# Antibody substitutions against the exodeoxyribonuclease 7 small subunit

The target was the exodeoxyribonuclease 7 small subunit from Gemella.

Target sequence: MSKENFETSLMNLEKIVAELESGKLSLEDSLERYKQGIDLIKNCNALIENAEKEVAKLTKDFKDNE

Starting antibody Fv, numbered sequentially along each chain: VH: EVQLVESGGGLVQPGGSLRLSCEASEITIDEYFMNWVRQAPGKGLEWVSIIWLDGSTNYADSVKGRFTISRDNSKNTMYLQMNSLRAEDTAVYYCARGFSLSTLKFWGQGTLVTVSS VL: QSVLTQPPSVSAAPGQKVTISCSGSSSNIGRFDVSWYQQLPGTAPKLLIYDNNERASGIPDRFSGSKSGTSATLGITGLQTGDEADYYCGTFDYSLNRVVFGGGTKLTVL

Predicted complex (target, then binder):
């Protein structure tokens, strides 16, 4: 499991959201932070999807051993 | 204009150590994903290490345990401490600022590290 | 070995068109946007294309990018001798949790 990778992405996403909510960024800086956040969201979603596939595989393996 | 200036390269014997620096201007380095990328002579680009916004770090398997990325925000400088150097570590080392996780927008000029007897 | 696969070289005459392919997998190109870098002889890499098809500032529109499935393509039209360089694709890989590059493609303008 990529638990450490998921936690890293989530912590960095939280940092970006806090920065965007601060109201301190220029428009240009805000757009870059937004793009950084999009990639972190993509990474988090990919890791969740991979975990879901592993759960589905384990469920199938359990059923096949009946 | 955003500039990244690497320094600290040089000739070193196998088993030796070097510390590379990347000084940034016009950006605050802890606001970006900062990366080291190297290129051996005549070879392609090889990602080496990243320091994430929260200070977390990752390394290529080939350097893990020997190299340490860090930053000093008061000097707006990123570092790469390279220990137990090997001949295959010979390369030009670039620092690069991430636009995102997938894209490296600004690159320095590079600093050459030569590991040779 | 590079994670992303590129042809080692391509060539064409001035004024012509070339494409450079970049092949990856579902853990990288299939999930994340692709960037392209130009490295002129003796220089550092420079961002050319990002977000699959967006040109970096100052890049002429004869450079283009696209992505389909787990592959990406850089297109260059109106080739000039100044385009002789090495070209690298890059993206993020969620399984490796890092930036990955192609092996590079040497463009020769004959």
């Amino acid at each position: 499991m990529s638990k450490e990778n998921f936690e890293t992405s989530l912590m960095n996403l939280e940092k970006i959201v806090a920065e965007l909510e601060s109201g301190k960024l220029s428009l240009e800086d805000s757009l870059e932070r937004y793009k950084q956040g999009i990639d972190l969201i993509k990474n988090c979603n990919a890791l969740i999807e991979n975990a879901e596939k592993e759960v589905a595989k384990l469920t199938k393996d359990f059923k096949d051993n009946e | 204009e955003v500039q990244l200036v690497e320094s600290g390269g040089g000739l070193v014997q196998p088993g030796g150590s070097l510390r590379l620096s990347c000084e940034a201007s016009e950006i605050t380095i802890d606001e970006y994903f900062m990366n080291w990328v190297r290129q051996a002579p005549g070879k392609g680009l090889e990602w080496v290490s990243i320091i994430w916004l929260d200070g977390s770090t990752n390394y290529a398997d080939s350097v893990k345990g020997r190299f340490t990325i860090s930053r000093d925000n008061s000097k707006n400088t990123m570092y790469l401490q390279m220990n137990s150097l090997r001949a295959e570590d010979t390369a030009v080392y670039y620092c690069a600022r991430g636009f995102s996780l997938s894209t490296l927008k600004f690159w320095g000029q590079g600093t050459l590290v030569t590991v040779s007897s | 070995q590079s994670v992303l696969t590129q042809p080692p070289s391509v060539s064409a005459a001035p004024g012509q068109k070339v494409t450079i392919s970049c092949s990856g997998s579902s853990s990288n190109i299939g999930r994340f946007d692709v960037s392209w870098y130009q490295q002129l002889p003796g220089t550092a890499p420079k961002l050319l294309i990002y977000d699959n098809n967006e040109r970096a500032s100052g890049i002429p529109d004869r450079f283009s990018g696209s992505k389909s499935g787990t592959s990406a393509t850089l297109g260059i039209t109106g080739l000039q001798t100044g385009d002789e360089a090495d070209y690298y694709c890059g993206t993020f890989d969620y399984s490796l949790n890092r930036v990955v590059f192609g092996g590079g493609t040497k463009l020769t303008v004959l």

Every structure and binding effect here was predicted by computer, and none was measured.

## Heavy Y32T and F33H

Heavy Y32T and F33H lowered computed binding relative to the starting design, which remained the reference (the best design so far). In CDR-H1, Thr32 gained a hydrogen bond to target Gln36, which tyrosine had only grazed. However, the more polar His33 gave up phenylalanine's packing against target Gln36 and Leu40, and heavy Ser102 lost its hydrogen bonds to target Asp39. These losses probably outweighed the gain.

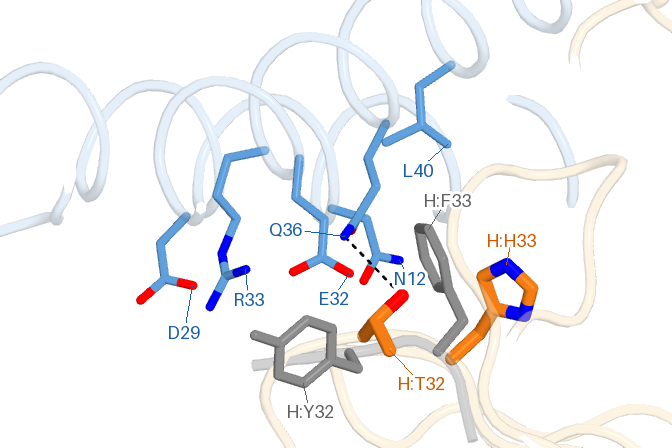
Heavy Y32T and F33H near target Gln36 and Leu40, with old side chains gray, new ones orange and target residues blue. The close-ups each come from a single predicted structure, whose polar contacts are dashed; the text goes by what most predictions agree on, which may be fewer bonds.

## Heavy L53S and L101W

With heavy L53S and L101W, predicted affinity was far lower, and the variant could not be placed reliably on the target. Heavy Leu53 in CDR-H2 had rested against target Asn12, Lys15 and Ile16, and heavy Leu101 in CDR-H3 against target Asp39 and Leu40. Serine may have offered too little nonpolar surface, or tryptophan too much bulk.

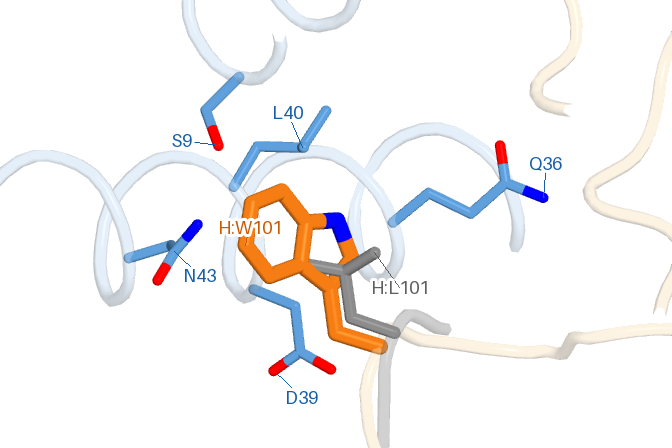
Heavy L101W, laid onto the earlier design's pose, near target Asp39, Leu40 and Asn43.

## Heavy D54G and light F32L

Computed binding fell sharply with heavy D54G and light F32L, again leaving no trustworthy pose. Glycine removed a side chain that had hydrogen-bonded to target Asn12, while leucine replaced a CDR-L1 ring that had lain against target Lys42 and Asn43. Either loss could have been responsible.

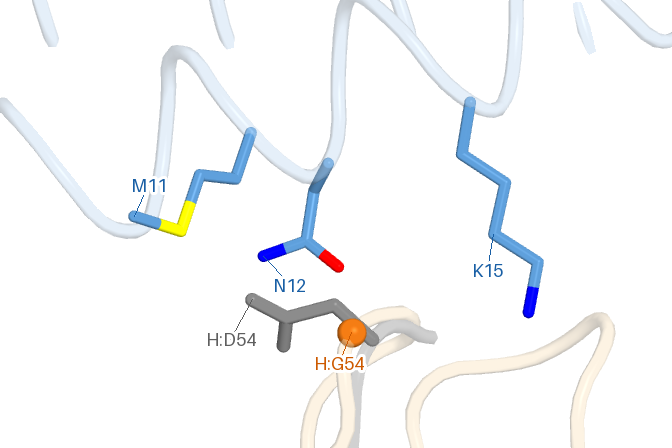
Heavy D54G beside target Met11, Asn12 and Lys15.

## Heavy E31S and light S95R

The variant carrying heavy E31S and light S95R was expected to be a stronger binder and became the reference. Heavy Glu31 had formed a salt bridge with target Arg33 but sat near the like-charged target Glu19. Serine hydrogen-bonded to that arginine, plausibly without the repulsion. Light Arg95 in CDR-L3 just reached target Asn50, where serine had made no lasting contact, and may also have contributed.

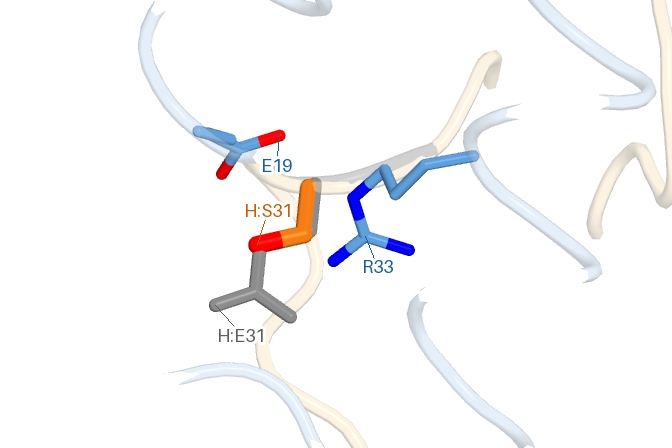
Heavy E31S with target Glu19 and Arg33.

## Heavy L53G and light F92I

Heavy L53G with light F92I gave a much lower predicted affinity. Heavy Gly53 kept the backbone hydrogen bond to target Asn12, but leucine's packing against target Asn12, Lys15 and Ile16 vanished. Light Ile92 lost phenylalanine's faint contact with target Asn43. The backbone bond apparently could not make up for the missing side-chain contacts.

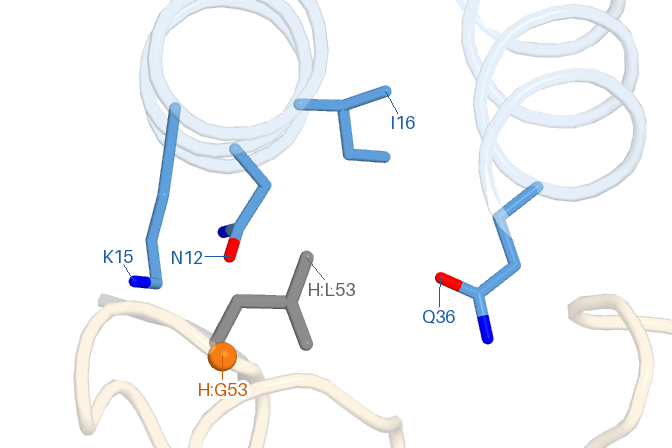
Heavy L53G near target Asn12, Lys15 and Ile16.

## Heavy F99Y and L104I

Computed binding went up with heavy F99Y and L104I, and both CDR-H3 substitutions entered the reference. Tyr99 lay against target Glu32 and Lys35 just as phenylalanine had, and neither residue at heavy 104 held a steady target contact. A hydroxyl might suit those charged neighbours, but the contacts did not explain the gain.

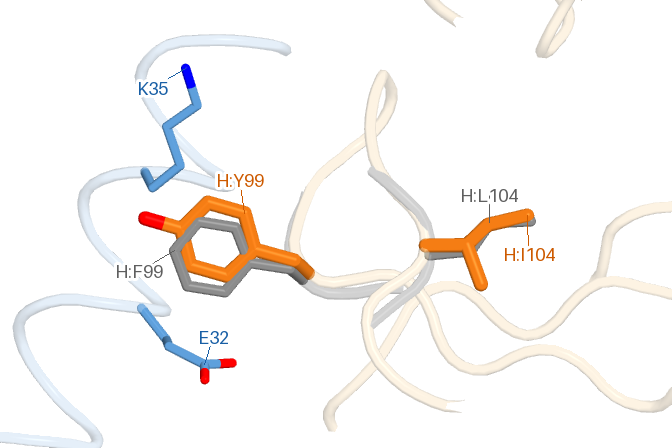
Heavy F99Y and L104I with target Glu32 and Lys35.

## Light F92I and N97K

Light F92I and N97K made the design far inferior by the score. Phe92 had by now settled against target Asn43, a contact isoleucine lacked. Light Asn97 had hydrogen-bonded to target Asn5, whereas the longer lysine only brushed target Ser2 and Asn5. Light Arg95 also came near the like-charged target Lys53, so CDR-L3 seemed to fit less well in several ways.

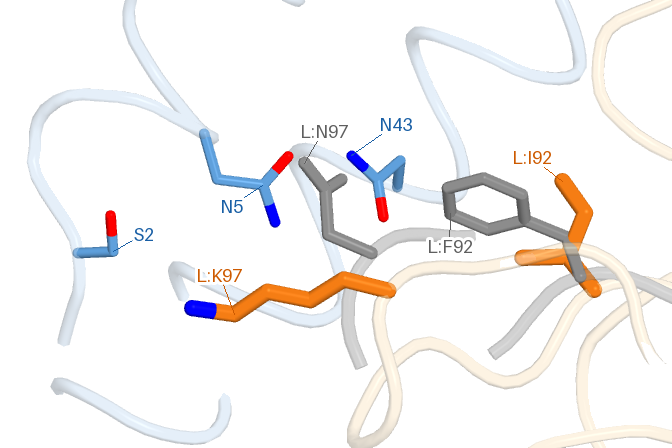
Light N97K and F92I with target Ser2, Asn5 and Asn43.

## Heavy T28D and Y99R

Predicted affinity was essentially unchanged by heavy T28D and Y99R, which were not kept. Heavy 28 stayed out of steady contact. Heavy Arg99 still lay along target Lys35, now with like charges adjacent, and lost the packing against target Glu32. New hydrogen bonds, from heavy Tyr32 to target Glu32 and light Asn97 to target Asn43, may have compensated.

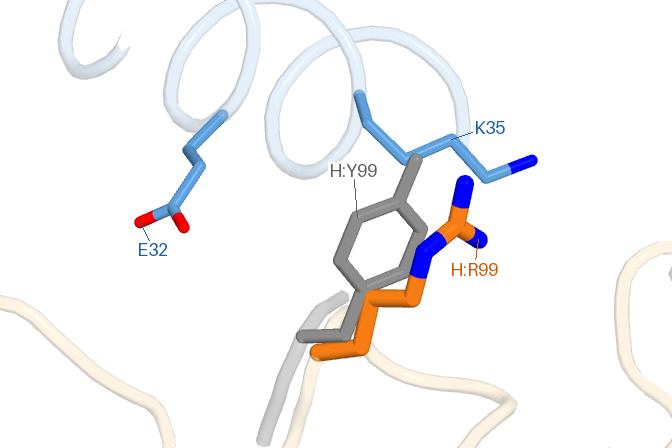
Heavy Y99R beside target Glu32 and Lys35.

## Heavy R97K and light F32Y

Heavy R97K and light F32Y yielded what was expected to be a weaker binder. Lysine preserved the salt bridge to target Glu32. Light Tyr32 stayed against target Lys42 but traded packing on target Asn43 for a hydrogen bond, and light Phe92 lost its packing there too. Aromatic cover of that asparagine may have been worth more than the new bond.

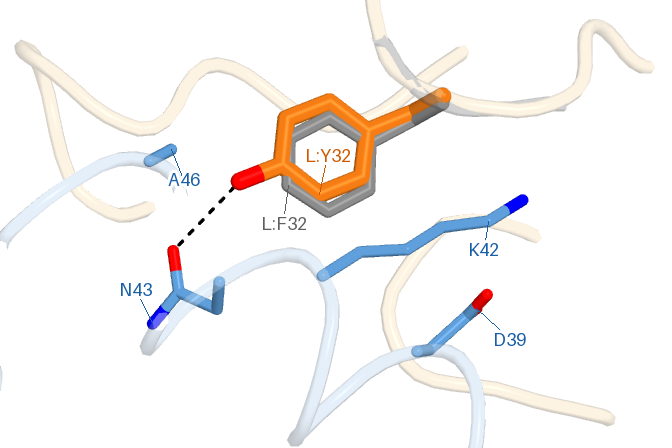
Light F32Y near target Lys42 and Asn43.

## Light R31V and R98H

Light R31V and R98H raised computed binding, making this variant the new reference. Val31 kept arginine's contact with target Ala46 while giving up a salt bridge to target Glu49. Light 98 had no lasting contact before or after, but neighbouring Asn97 gained a hydrogen bond to target Asn43. That bond, or the match of a compact nonpolar side chain to alanine, could have helped.

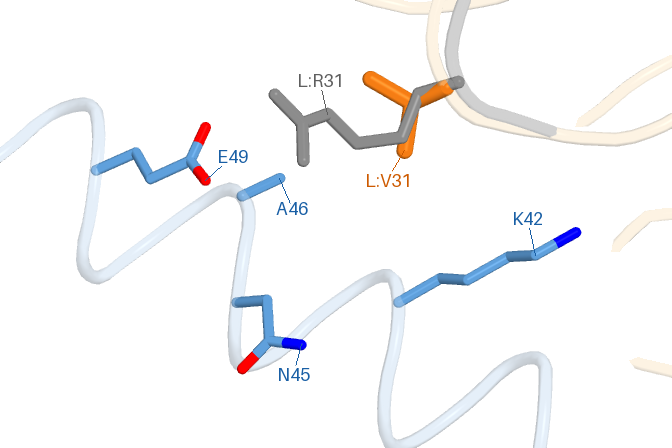
Light R31V near target Ala46 and Glu49.

## Heavy S100N and S102F

Predicted affinity dropped steeply with heavy S100N and S102F. Asn100 still hydrogen-bonded to target Asp39, but Phe102 merely leaned on it, losing serine's side-chain and backbone hydrogen bonds. Heavy Leu101 lost its backbone bond to the same aspartate. A carboxylate covered by a ring and deprived of hydrogen-bond donors was a likely cost.

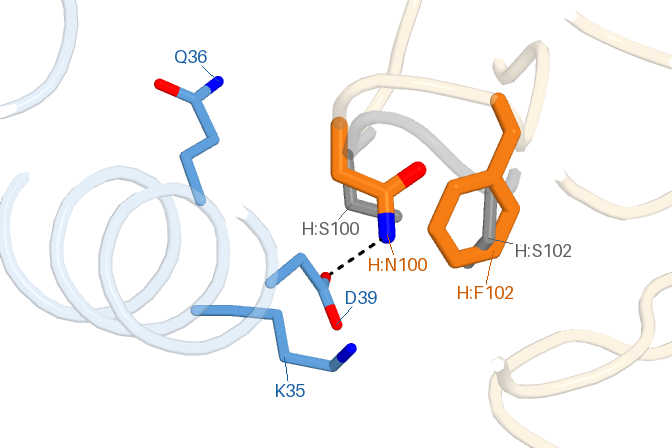
Heavy S100N and S102F around target Lys35, Gln36 and Asp39.

## Heavy D54Y and K105F

The combination of heavy D54Y and K105F was expected to bind far more weakly. Tyr54 reached target Met11 and kept the backbone bond to target Asn12, but lost aspartate's side-chain bond. Heavy Phe105 scarcely met target Glu32, with which lysine had formed a salt bridge. The rings seemed poor replacements for these polar pairings.

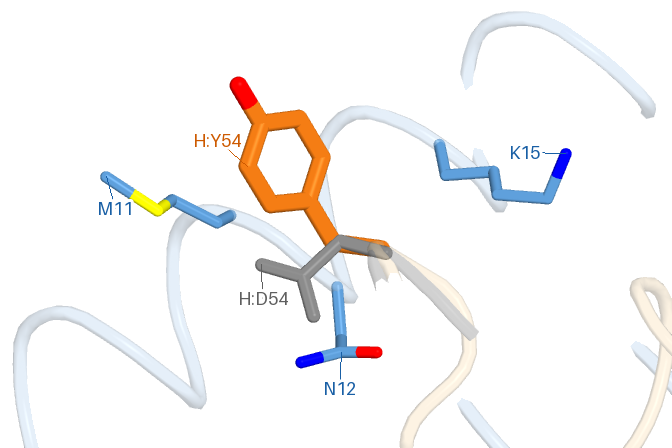
Heavy D54Y beside target Met11 and Asn12.

## Heavy L53V and S100N

Heavy L53V and S100N left computed binding about level, and the reference stood. Val53 retained the backbone bond to target Asn12 and packing against target Lys15, though not against target Asn12 or Ile16. Heavy Asn100 kept the hydrogen bond to target Asp39. Its tolerance here suggested that heavy S102F had driven the earlier drop.

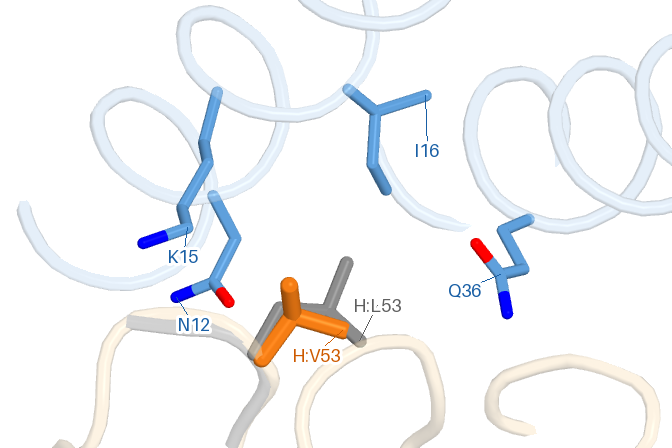
Heavy L53V near target Asn12, Lys15 and Ile16.

## Heavy L53F and D54W

Predicted affinity was lower with heavy L53F and D54W. Phe53 shifted toward target Ile16, Glu19 and Arg33, while Trp54 hydrogen-bonded to target Asn12 and reached target Lys15. Both positions lost their backbone bonds to Asn12, and heavy Phe33 left target Leu40. The added bulk probably displaced CDR-H2.

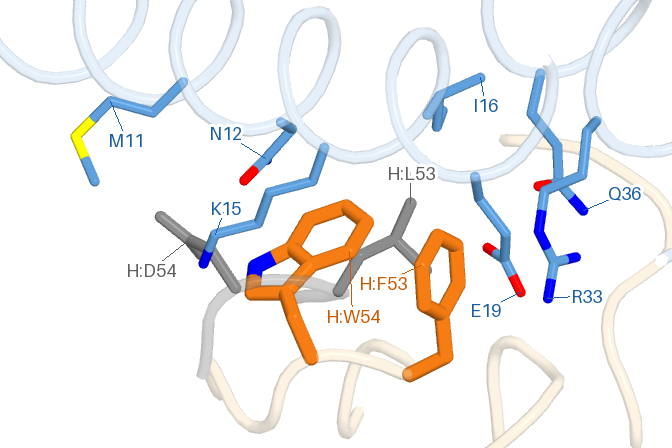
Heavy L53F and D54W among target Asn12, Lys15, Ile16, Glu19 and Arg33.

## Heavy Y99W and L101Y

Heavy Y99W and L101Y sent computed binding far down. Both kept their earlier contacts and added more: Trp99 made a backbone bond to target Gln36, and Tyr101 hydrogen-bonded to target Ser9 and touched target Asn43. Heavy Trp52, however, lost its packing against target Asn12 and Leu40. As with tryptophan earlier, a large ring at heavy 101 may have crowded the interface.

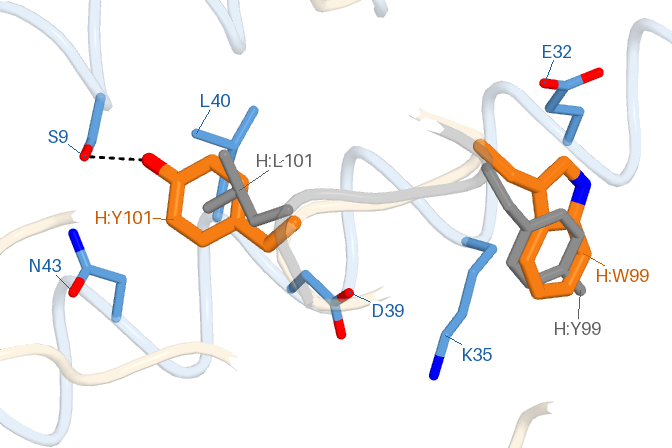
Heavy L101Y and Y99W with target Ser9, Glu32, Lys35, Asp39 and Leu40.

## Light F92S and Y94F

By the score, the variant with light F92S and Y94F was inferior. Phe94 preserved tyrosine's packing against target Ala46 and Asn50, but Ser92 no longer reached target Asn43, and light Asn97 lost its hydrogen bond to target Asn5. Removing the ring at light 92 was the likelier cause.

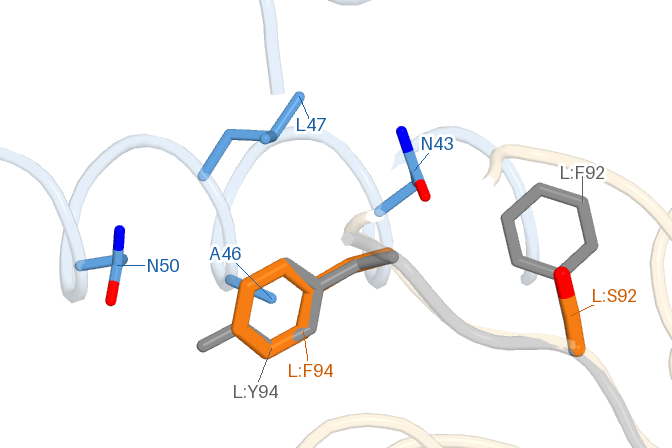
Light Y94F and F92S with target Asn43, Ala46 and Asn50.

## Heavy S102Y and light D33Y

A much weaker binder was expected from heavy S102Y and light D33Y. Like phenylalanine before it, heavy Tyr102 touched target Asp39 without serine's hydrogen bonds. Light Tyr33 rested against target Lys42 but forfeited aspartate's salt bridges to target Lys35 and Lys42. Removing a like charge near target Asp39 apparently could not offset these losses.

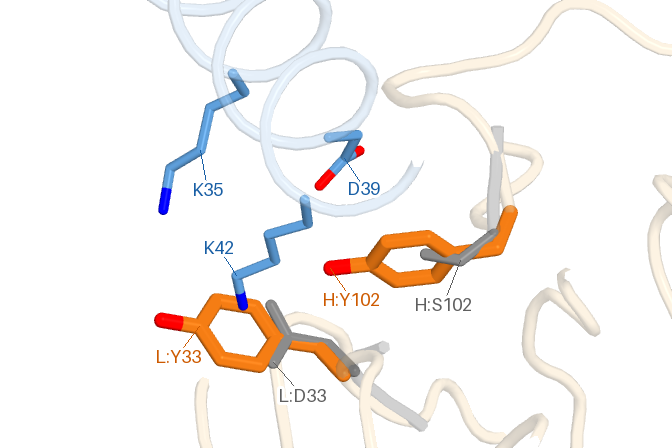
Heavy S102Y and light D33Y with target Lys35, Asp39 and Lys42.

## Heavy D30E and light F92V

Computed binding went down greatly with heavy D30E and light F92V. Heavy Glu30 lost only a glancing contact with target Lys15. Light Val92 lost target Asn43, while heavy Leu101 stopped packing against target Asp39 and Leu40, hinting that light Phe92 had helped support CDR-H3. Every variant replacing that phenylalanine fared worse, although none changed it alone.

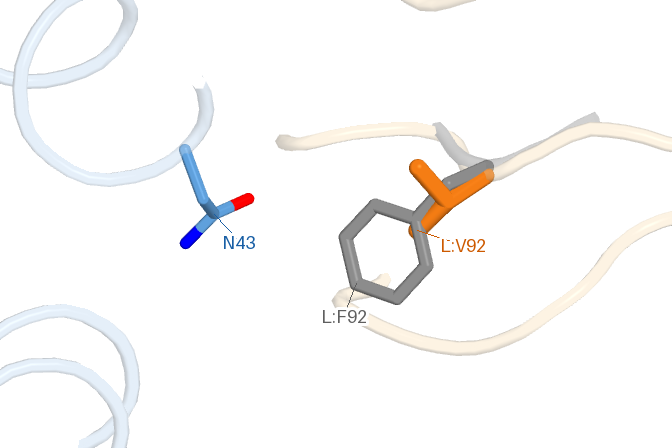
Light F92V beside target Asn43.

## The final design and the target's preferences

The best design carried heavy E31S, F99Y and L104I with light R31V, S95R and R98H. Its predicted affinity was far higher than the starting design's, and its interface was modelled with confidence.

Final sequence: VH: EVQLVESGGGLVQPGGSLRLSCEASEITIDSYFMNWVRQAPGKGLEWVSIIWLDGSTNYADSVKGRFTISRDNSKNTMYLQMNSLRAEDTAVYYCARGYSLSTIKFWGQGTLVTVSS VL: QSVLTQPPSVSAAPGQKVTISCSGSSSNIGVFDVSWYQQLPGTAPKLLIYDNNERASGIPDRFSGSKSGTSATLGITGLQTGDEADYYCGTFDYRLNHVVFGGGTKLTVL

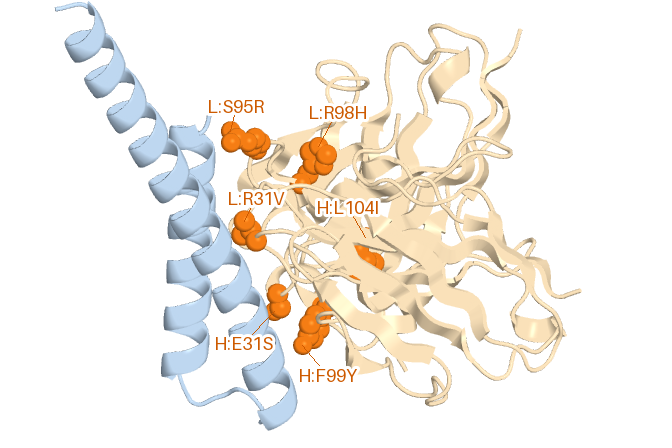
The whole final complex, with the target pale blue, the binder pale orange and side chains differing from the start as orange spheres.

Because substitutions came in pairs, preferences at single positions remained inferences. On this helical surface, the predictions favored small hydrogen-bond donors at heavy 100 and 102 around target Asp39. Heavy Phe33, Trp52 and Leu101 covered target Leu40, while a medium aliphatic residue at heavy 53 and aspartate at heavy 54 suited the patch around target Asn12.

The predictions also favored keeping complementary charges: heavy Arg97 and Lys105 opposite target Glu32, and light Asp33 and Asp51 opposite target Lys35, with the former also reaching target Lys42. Phenylalanines at light 32 and 92 suited target Asn43, and light Asn97 suited target Asn5. Toward the edges, neutral residues at heavy 31 and light 31 accompanied computed gains despite lost salt bridges.

The changes to avoid, by these predictions, were large rings at heavy 54, 101 and 102, very small residues at heavy 53, and loss of the ring at light 92, since new contacts seldom compensated when the existing ones were disturbed.